# Fitting a minibinder to an XRE family transcriptional regulator

Let's begin with the surface that the binder covered. On this target, an XRE family transcriptional regulator from Microbacteriaceae, it took in the loop at the start of the chain, parts of nearby strands, and a helical patch where nonpolar and charged side chains lay together.

Here is the target, possibly one domain of a larger protein: MRVNKQGAQVATLAVNENNLERIRAGRTIKDFAAELSVDASTVSRLVSGKAEPGPRIIAALLDTYPYPFDYFFRVTDAA

And here is the starting minibinder, 69 residues long: MSEEEAEKMLKEMEKLLKEFERNGGLNFDPEFLEKFKKYVESAPPAVLYQLGIQGNHEFFKRLLKIVLS

Modelled complex:
């Protein structure tokens, strides 16, 4: 039901690196971003771990590929 | 955002998603869409993640696409 049962802890969202790499299949960040119809800089920051995925990239992945939400992402217990 | 605020937001967004679902994804009321859009723009990614798990995947994708397009 709830993802986080730890009371005051703040859950954060992280990519599933292995599954995102499978989806990218060795393409450049530019080509991957073009397929998603999002900015390459956004995709680059996400792939390098410098940004938490936002709603636009979440929607793009869900729309572009036929995988469930938890295939793309993991929720962690701490920030 | 506190856990309580995030949980409340999740429940409100789930309610809106279920209303969209109940109408077969055919209700394009601008006030409804704007309300959901504002939640999507302010929600932490973890809230969107949980909504995607709990909710109907196809209707969630449709509604996101409409409000973010």

All the structures and binding outcomes I'll describe were computed, and none was measured. The starting design had no reliably predicted position on the target. A script chose the substitutions, making each design from the best one so far, which I'll call the running best.

## Around the target's Phe69 and N-terminal loop

The first design changed Gly52 to Ser in the binder's third helix. With the starting complex so uncertain, no contacts could be assigned to the glycine. Predicted affinity for the target improved, and the substitution was kept. Ser52 lay against the target's Phe69. Serine may have offered the ring a little more surface, or steadied the helix by being less flexible than glycine.

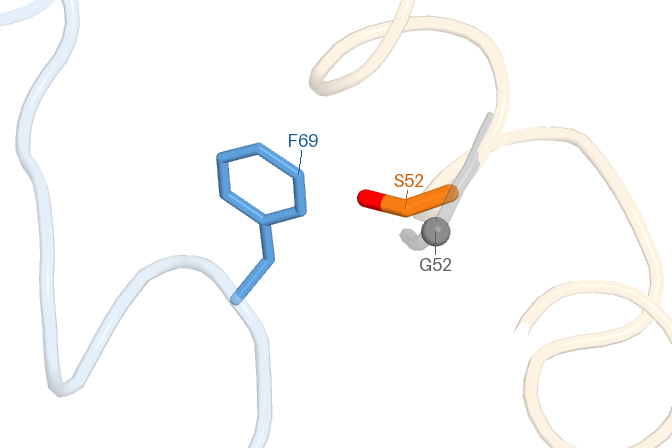
Gly52 to Ser beside the target's Phe69, with the old side chain in gray, the new one in orange and the target in blue. Dashes in these pictures mark polar contacts in a single prediction; the text counts only contacts that most of the models share.

Next came Glu3 to Leu in the binder's first helix, where glutamate had rested on the target's Gly7 and Ala8. Under this substitution, computed affinity went up, so Leu3 was carried forward. The leucine touched the target's Val3, Lys5 and Ala8, and a nonpolar side chain may have suited that loop better, at least in this version of the binder.

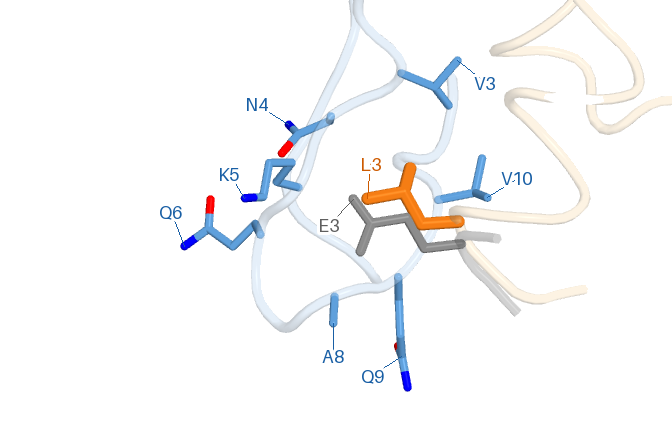
Glu3 to Leu, with the target loop including Val3, Lys5 and Ala8.

The next design paired Leu10 to Ile, in the first helix, with Gln54 to Tyr, in the third. Leu10 had contacted the target's Met1, while Gln54 only grazed its Arg2. With both substitutions, the binder was predicted to rank far below the running best, and it could no longer be placed with confidence. Isoleucine's branching or tyrosine's bulk could have been responsible, but the pair didn't separate them.

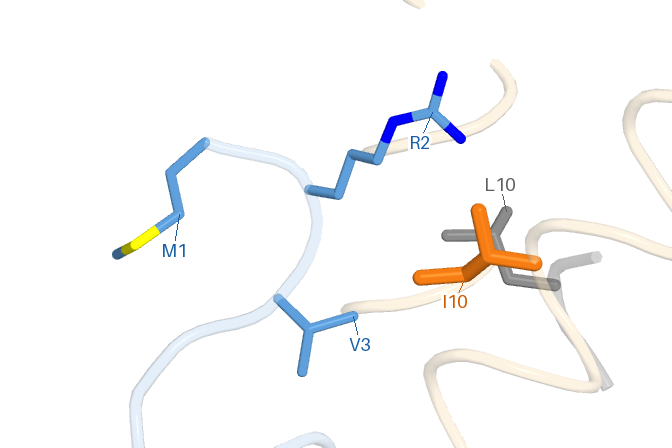
Leu10 to Ile, with the target's Met1, Arg2 and Val3.

Now consider Gln50 to Leu in the third helix, where the glutamine had brushed the target's Met1 and Arg2. Modelled affinity was sharply reduced. Leu50 found no lasting partner, and its binder neighbors suffered too: Leu48 lost the target's Phe69, and Tyr49 lost the target's Asp70. I'd infer that the glutamine helped position this stretch of helix, despite touching so little itself.

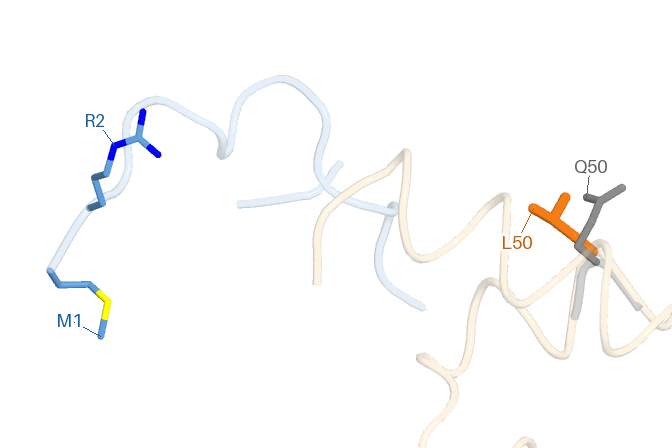
Gln50 to Leu, near the target's Met1 and Arg2.

## The fourth helix and the target's Leu62 and Asp63

In the binder's fourth helix, Lys61 to Ser came together with Lys65 to Gln. Lys61 had leaned on the target's Leu62, and Lys65 had formed a salt bridge with its Asp63. Under the pair, predicted affinity went down steeply, and no dependable binding arrangement emerged. Two long, positive side chains had gone at once, so both packing and charge pairing may have suffered.

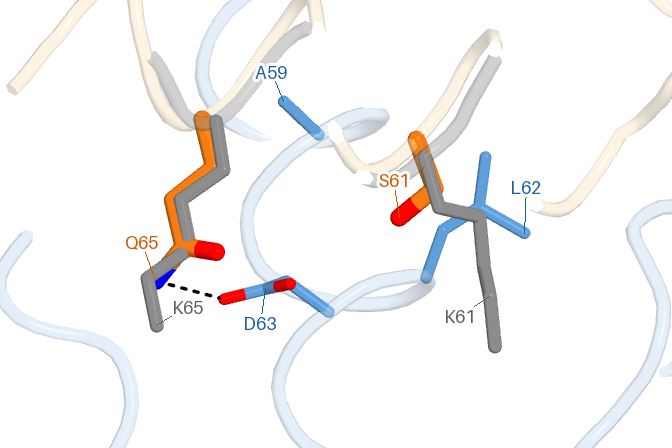
Lys61 to Ser and Lys65 to Gln, with the target's Ala59, Leu62 and Asp63.

What about Lys65 to Gln alone, starting from the same salt bridge? This design was predicted to rank below the running best. Gln65 still touched the target's Asp63, but a neutral amide cannot form a salt bridge, which probably explained the cost. The steeper fall of the pair suggested that replacing Lys61 had added to the damage there.

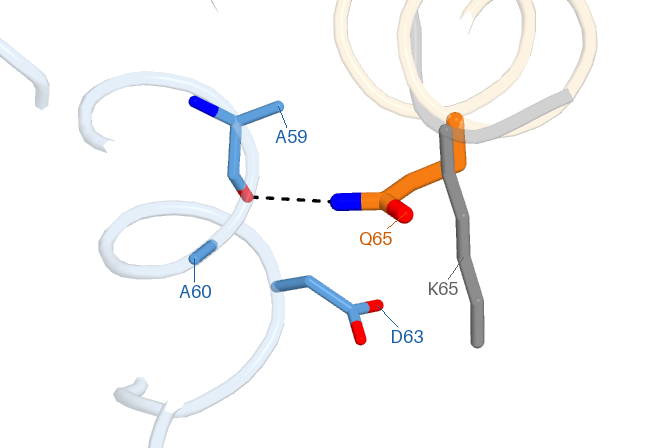
Lys65 to Gln, with the target's Ala59, Ala60 and Asp63.

Another design changed Lys65 to His, again opposite the target's Asp63. Computed affinity was reduced. The histidine sat against that aspartate and hydrogen-bonded to it, while the binder's Leu48 lost contact with the target's Phe69. Histidine is mostly uncharged at neutral pH, and its hydrogen bond apparently couldn't stand in for the charge pair.

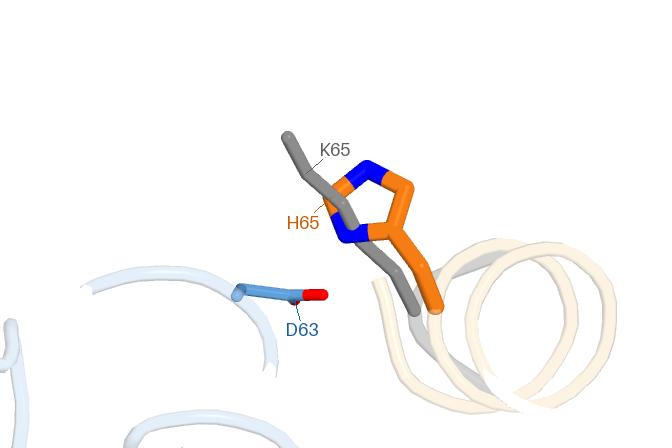
Lys65 to His, facing the target's Asp63.

## The third helix and the neighboring N-terminal loop

Pro45 to Trp was then combined with Lys65 to Asn. Pro45, at the start of the binder's third helix, had nestled against the target's Leu13 and Glu52, and Lys65 had its bridge to Asp63. Under these substitutions, expected affinity dropped a long way, leaving the binder's placement uncertain. The large indole may have crowded the site, and asparagine offered no charge, but I can't divide the blame.

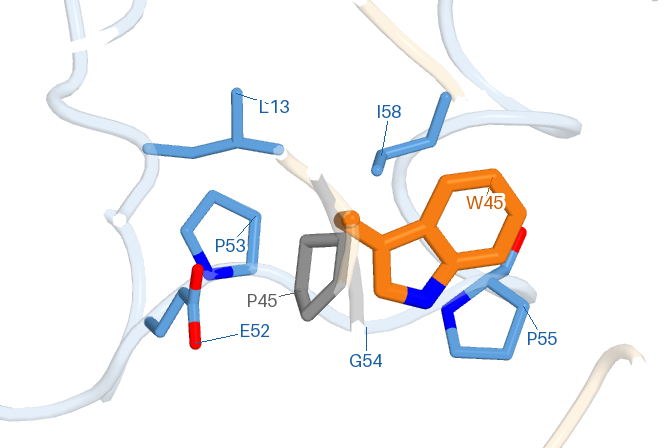
Pro45 to Trp, with target residues including Leu13, Glu52 and Pro53.

One turn along that helix came Leu48 to Phe. The leucine had touched the target's Pro55 and Phe69. With phenylalanine, the binder's predicted rank was far below the running best.

The ring met the target's Pro55 and Ile58, and the whole binder shifted. Its Met1 and Val67 gained backbone hydrogen bonds with the target's Ala11 and Arg56, and its Phe60 settled on the target's Leu62. But its Val40 and Pro44 left the target's Pro55 and Val10, and its Glu41 lost a salt bridge to the target's Arg56. The ring was probably too large for the original fit, and the new contacts did not compensate.

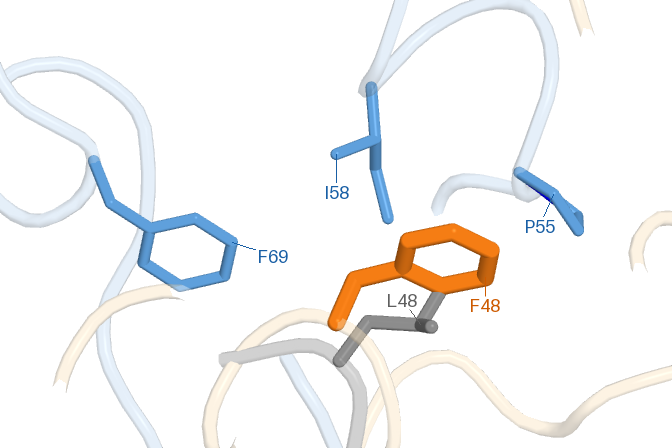
Leu48 to Phe, with the target's Pro55, Ile58 and Phe69.

Back in the first helix, Glu7 to Trp replaced a side chain that had lain against the target's Met1. Predicted affinity after the substitution was lower. For all its size, the tryptophan only skimmed that methionine, so it seems to have added bulk without burying useful surface.

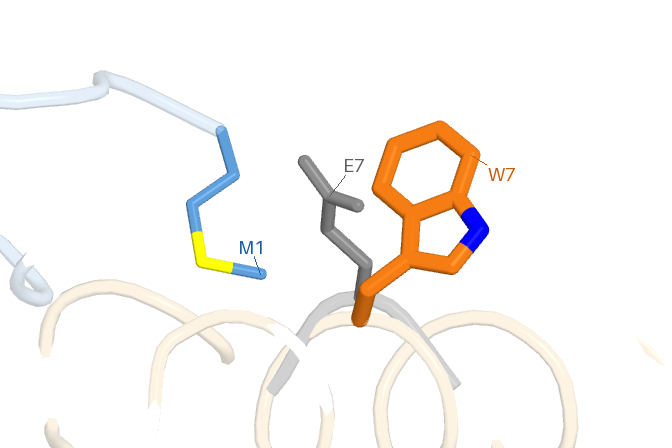
Glu7 to Trp, beside the target's Met1.

Leu10 to Met changed another binder residue in contact with that same Met1. Here, modelled affinity went down sharply. Met10 held no consistent contact with the target, and the binder's Leu48 came away from the target's Phe69. Both side chains are nonpolar, so leucine's particular shape may have mattered, a reading that also fitted the earlier design containing isoleucine.

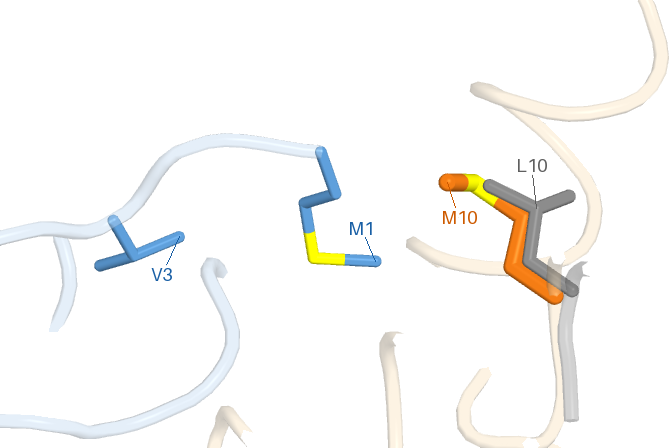
Leu10 to Met, with the target's Met1 and Val3.

Then came Pro45 to Asp, at the binder position beside the target's Leu13 and Glu52. This design was predicted to rank far below the running best, with no trustworthy picture of the complex. A negative charge next to a leucine and a glutamate would plausibly be both poorly solvated and repelled.

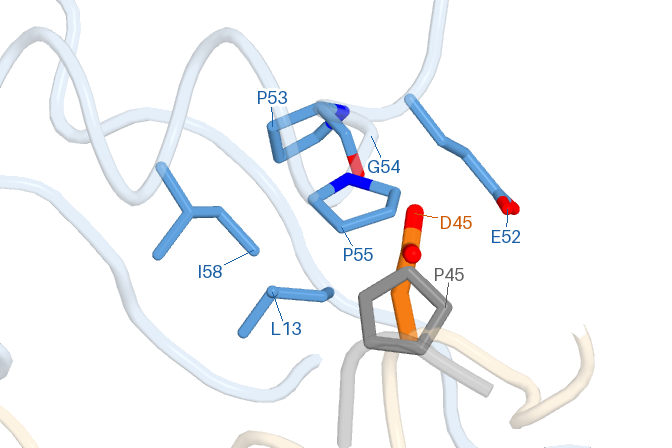
Pro45 to Asp, with target residues including Leu13, Glu52 and Pro53.

Next door in the third helix was Ala46 to Val. The alanine had touched only the target's Ala11. Computed affinity improved, and this design became the running best. Val46 reached the target's Met1, Val10 and Leu13 as well as Ala11, suggesting that its extra methyl groups filled a nonpolar gap. The binder's Leu3 also gained contact with the target's Met1 and a backbone-to-backbone hydrogen bond with its Ala8.

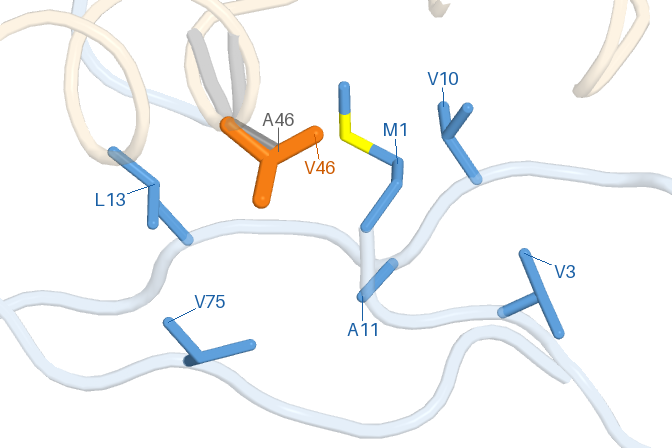
Ala46 to Val, among target residues including Met1, Val10, Ala11 and Leu13.

On that background, the binder's Glu7 was only just touching the target's Met1, and the substitution was Glu7 to Arg. Predicted affinity held about steady, and glutamate stayed. Arginine made the same glancing contact, so the sign of the charge probably mattered little at this position.

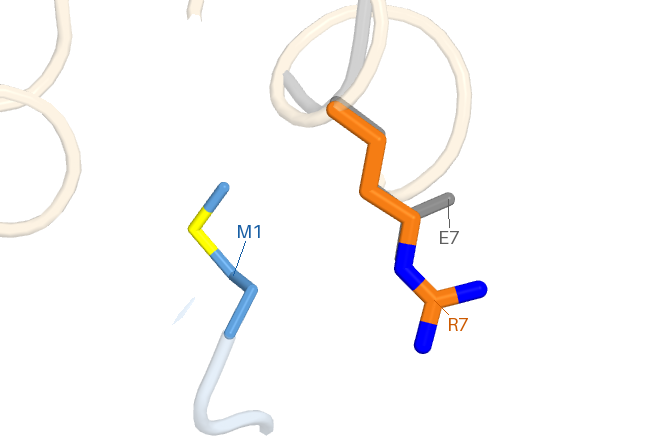
Glu7 to Arg, beside the target's Met1.

Pro45 to Ser returned to the binder proline, still seated on the target's Leu13 and Glu52. With serine, the binder was expected to rank below the running best. Yet Ser45 kept both contacts and hydrogen-bonded to the backbone of the target's Pro53, while Val46 gained the target's Val75. The contacts didn't explain the loss; perhaps proline's rigid ring helped organize the start of the helix.

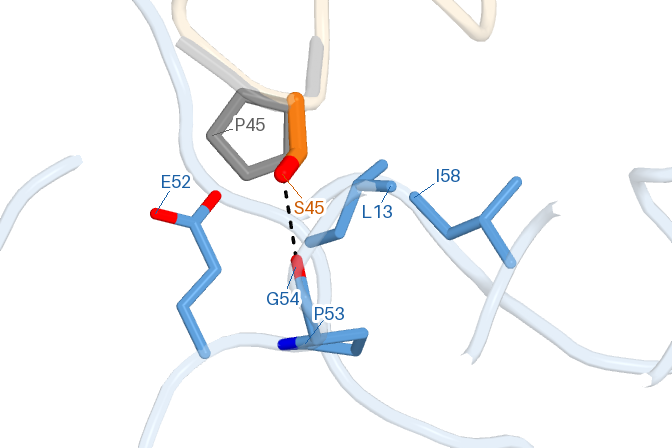
Pro45 to Ser, with target residues including Leu13, Glu52 and Pro53.

Leu3 to Glu restored the binder's original residue. By now the leucine touched the target's Met1, Val3 and Ala8, with a backbone hydrogen bond to that alanine. Modelled affinity was essentially unchanged, and Leu3 remained. Glutamate lay against the target's Ala8 and Val10 without that bond. Possibly, with Val46 also holding this loop, leucine mattered less than it once had.

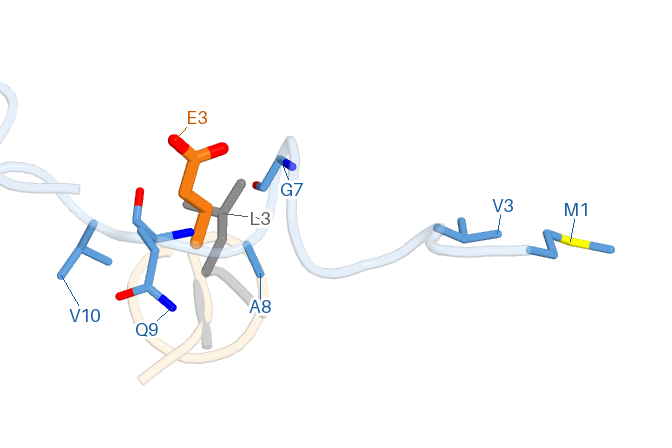
Leu3 to Glu, with target residues including Met1, Val3, Ala8 and Val10.

## The target's helical patch

One design combined Val40 to Ala, in the binder's second helix, with His57 to Phe, in its fourth. Val40 had rested on the target's Pro55, and His57 had scarcely reached its Leu62. Under the pair, predicted affinity went up, and both were kept. Ala40 made only faint contact with Pro55, whereas Phe57 pressed against the target's Leu62 and Pro68. Better nonpolar packing by the ring was a plausible reason, though neither substitution was tried alone.

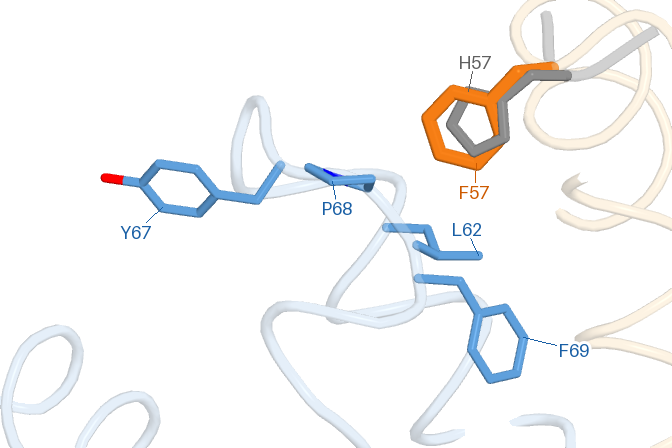
His57 to Phe, with the target's Leu62, Tyr67, Pro68 and Phe69.

Also in the fourth helix, Phe60 to Val was paired with Leu68 to Asn. Phe60 had lightly touched the target's Leu62 and Phe69, and Leu68 had sat against its Pro55 and Arg56. The binder was predicted to rank far below the running best, and its position on the target became unclear. Shrinking Phe60 might have loosened the binder's own fold, and polar asparagine might have spoiled the packing, but their effects couldn't be separated.

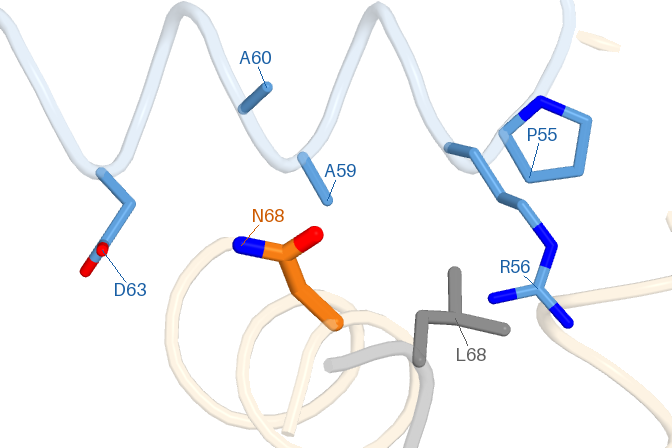
Leu68 to Asn, with target residues including Pro55, Arg56 and Ala59.

## The interface as a whole

The best design overall carried Glu3 to Leu, Val40 to Ala, Ala46 to Val, Gly52 to Ser and His57 to Phe. It was predicted to bind far better than the start, with a confidently modelled interface.

Here is its sequence: MSLEEAEKMLKEMEKLLKEFERNGGLNFDPEFLEKFKKYAESAPPVVLYQLSIQGNFEFFKRLLKIVLS

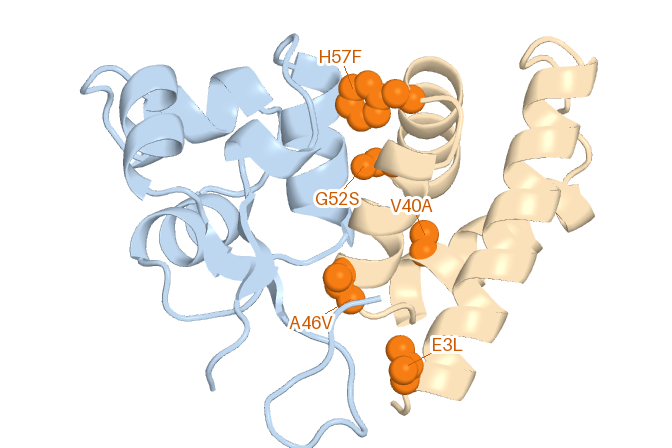
The final complex, with the target in pale blue, the binder in pale orange and the side chains that differ from the start as orange spheres.

So what did this target want? Along the binder's third helix, the predictions favored closely fitted, mostly nonpolar side chains: rigid Pro45 against the target's Leu13 and Glu52, Val46 among its Met1, Val10, Ala11 and Leu13, and Leu48, Tyr49 and small Ser52 around its Phe69. In the first helix, they favored Leu10 against the target's Met1, while position 3 eventually accepted either leucine or glutamate.

Across the helical patch, the favored design set Phe57, Lys61, Leu64 and Leu68 against the target, with the aromatic ring on the target's Leu62 and Pro68, although none of these was tested singly. It also matched charges, with binder Glu41 opposite target Arg56 and binder Lys65 opposite target Asp63.

The predictions argued against removing the positive charge at binder position 65, replacing Pro45, putting a large ring at 7 or 48, or placing methionine at 10 or leucine at 50. On this surface, they favored the fit of shape and charge over simply adding bulk or hydrogen bonds.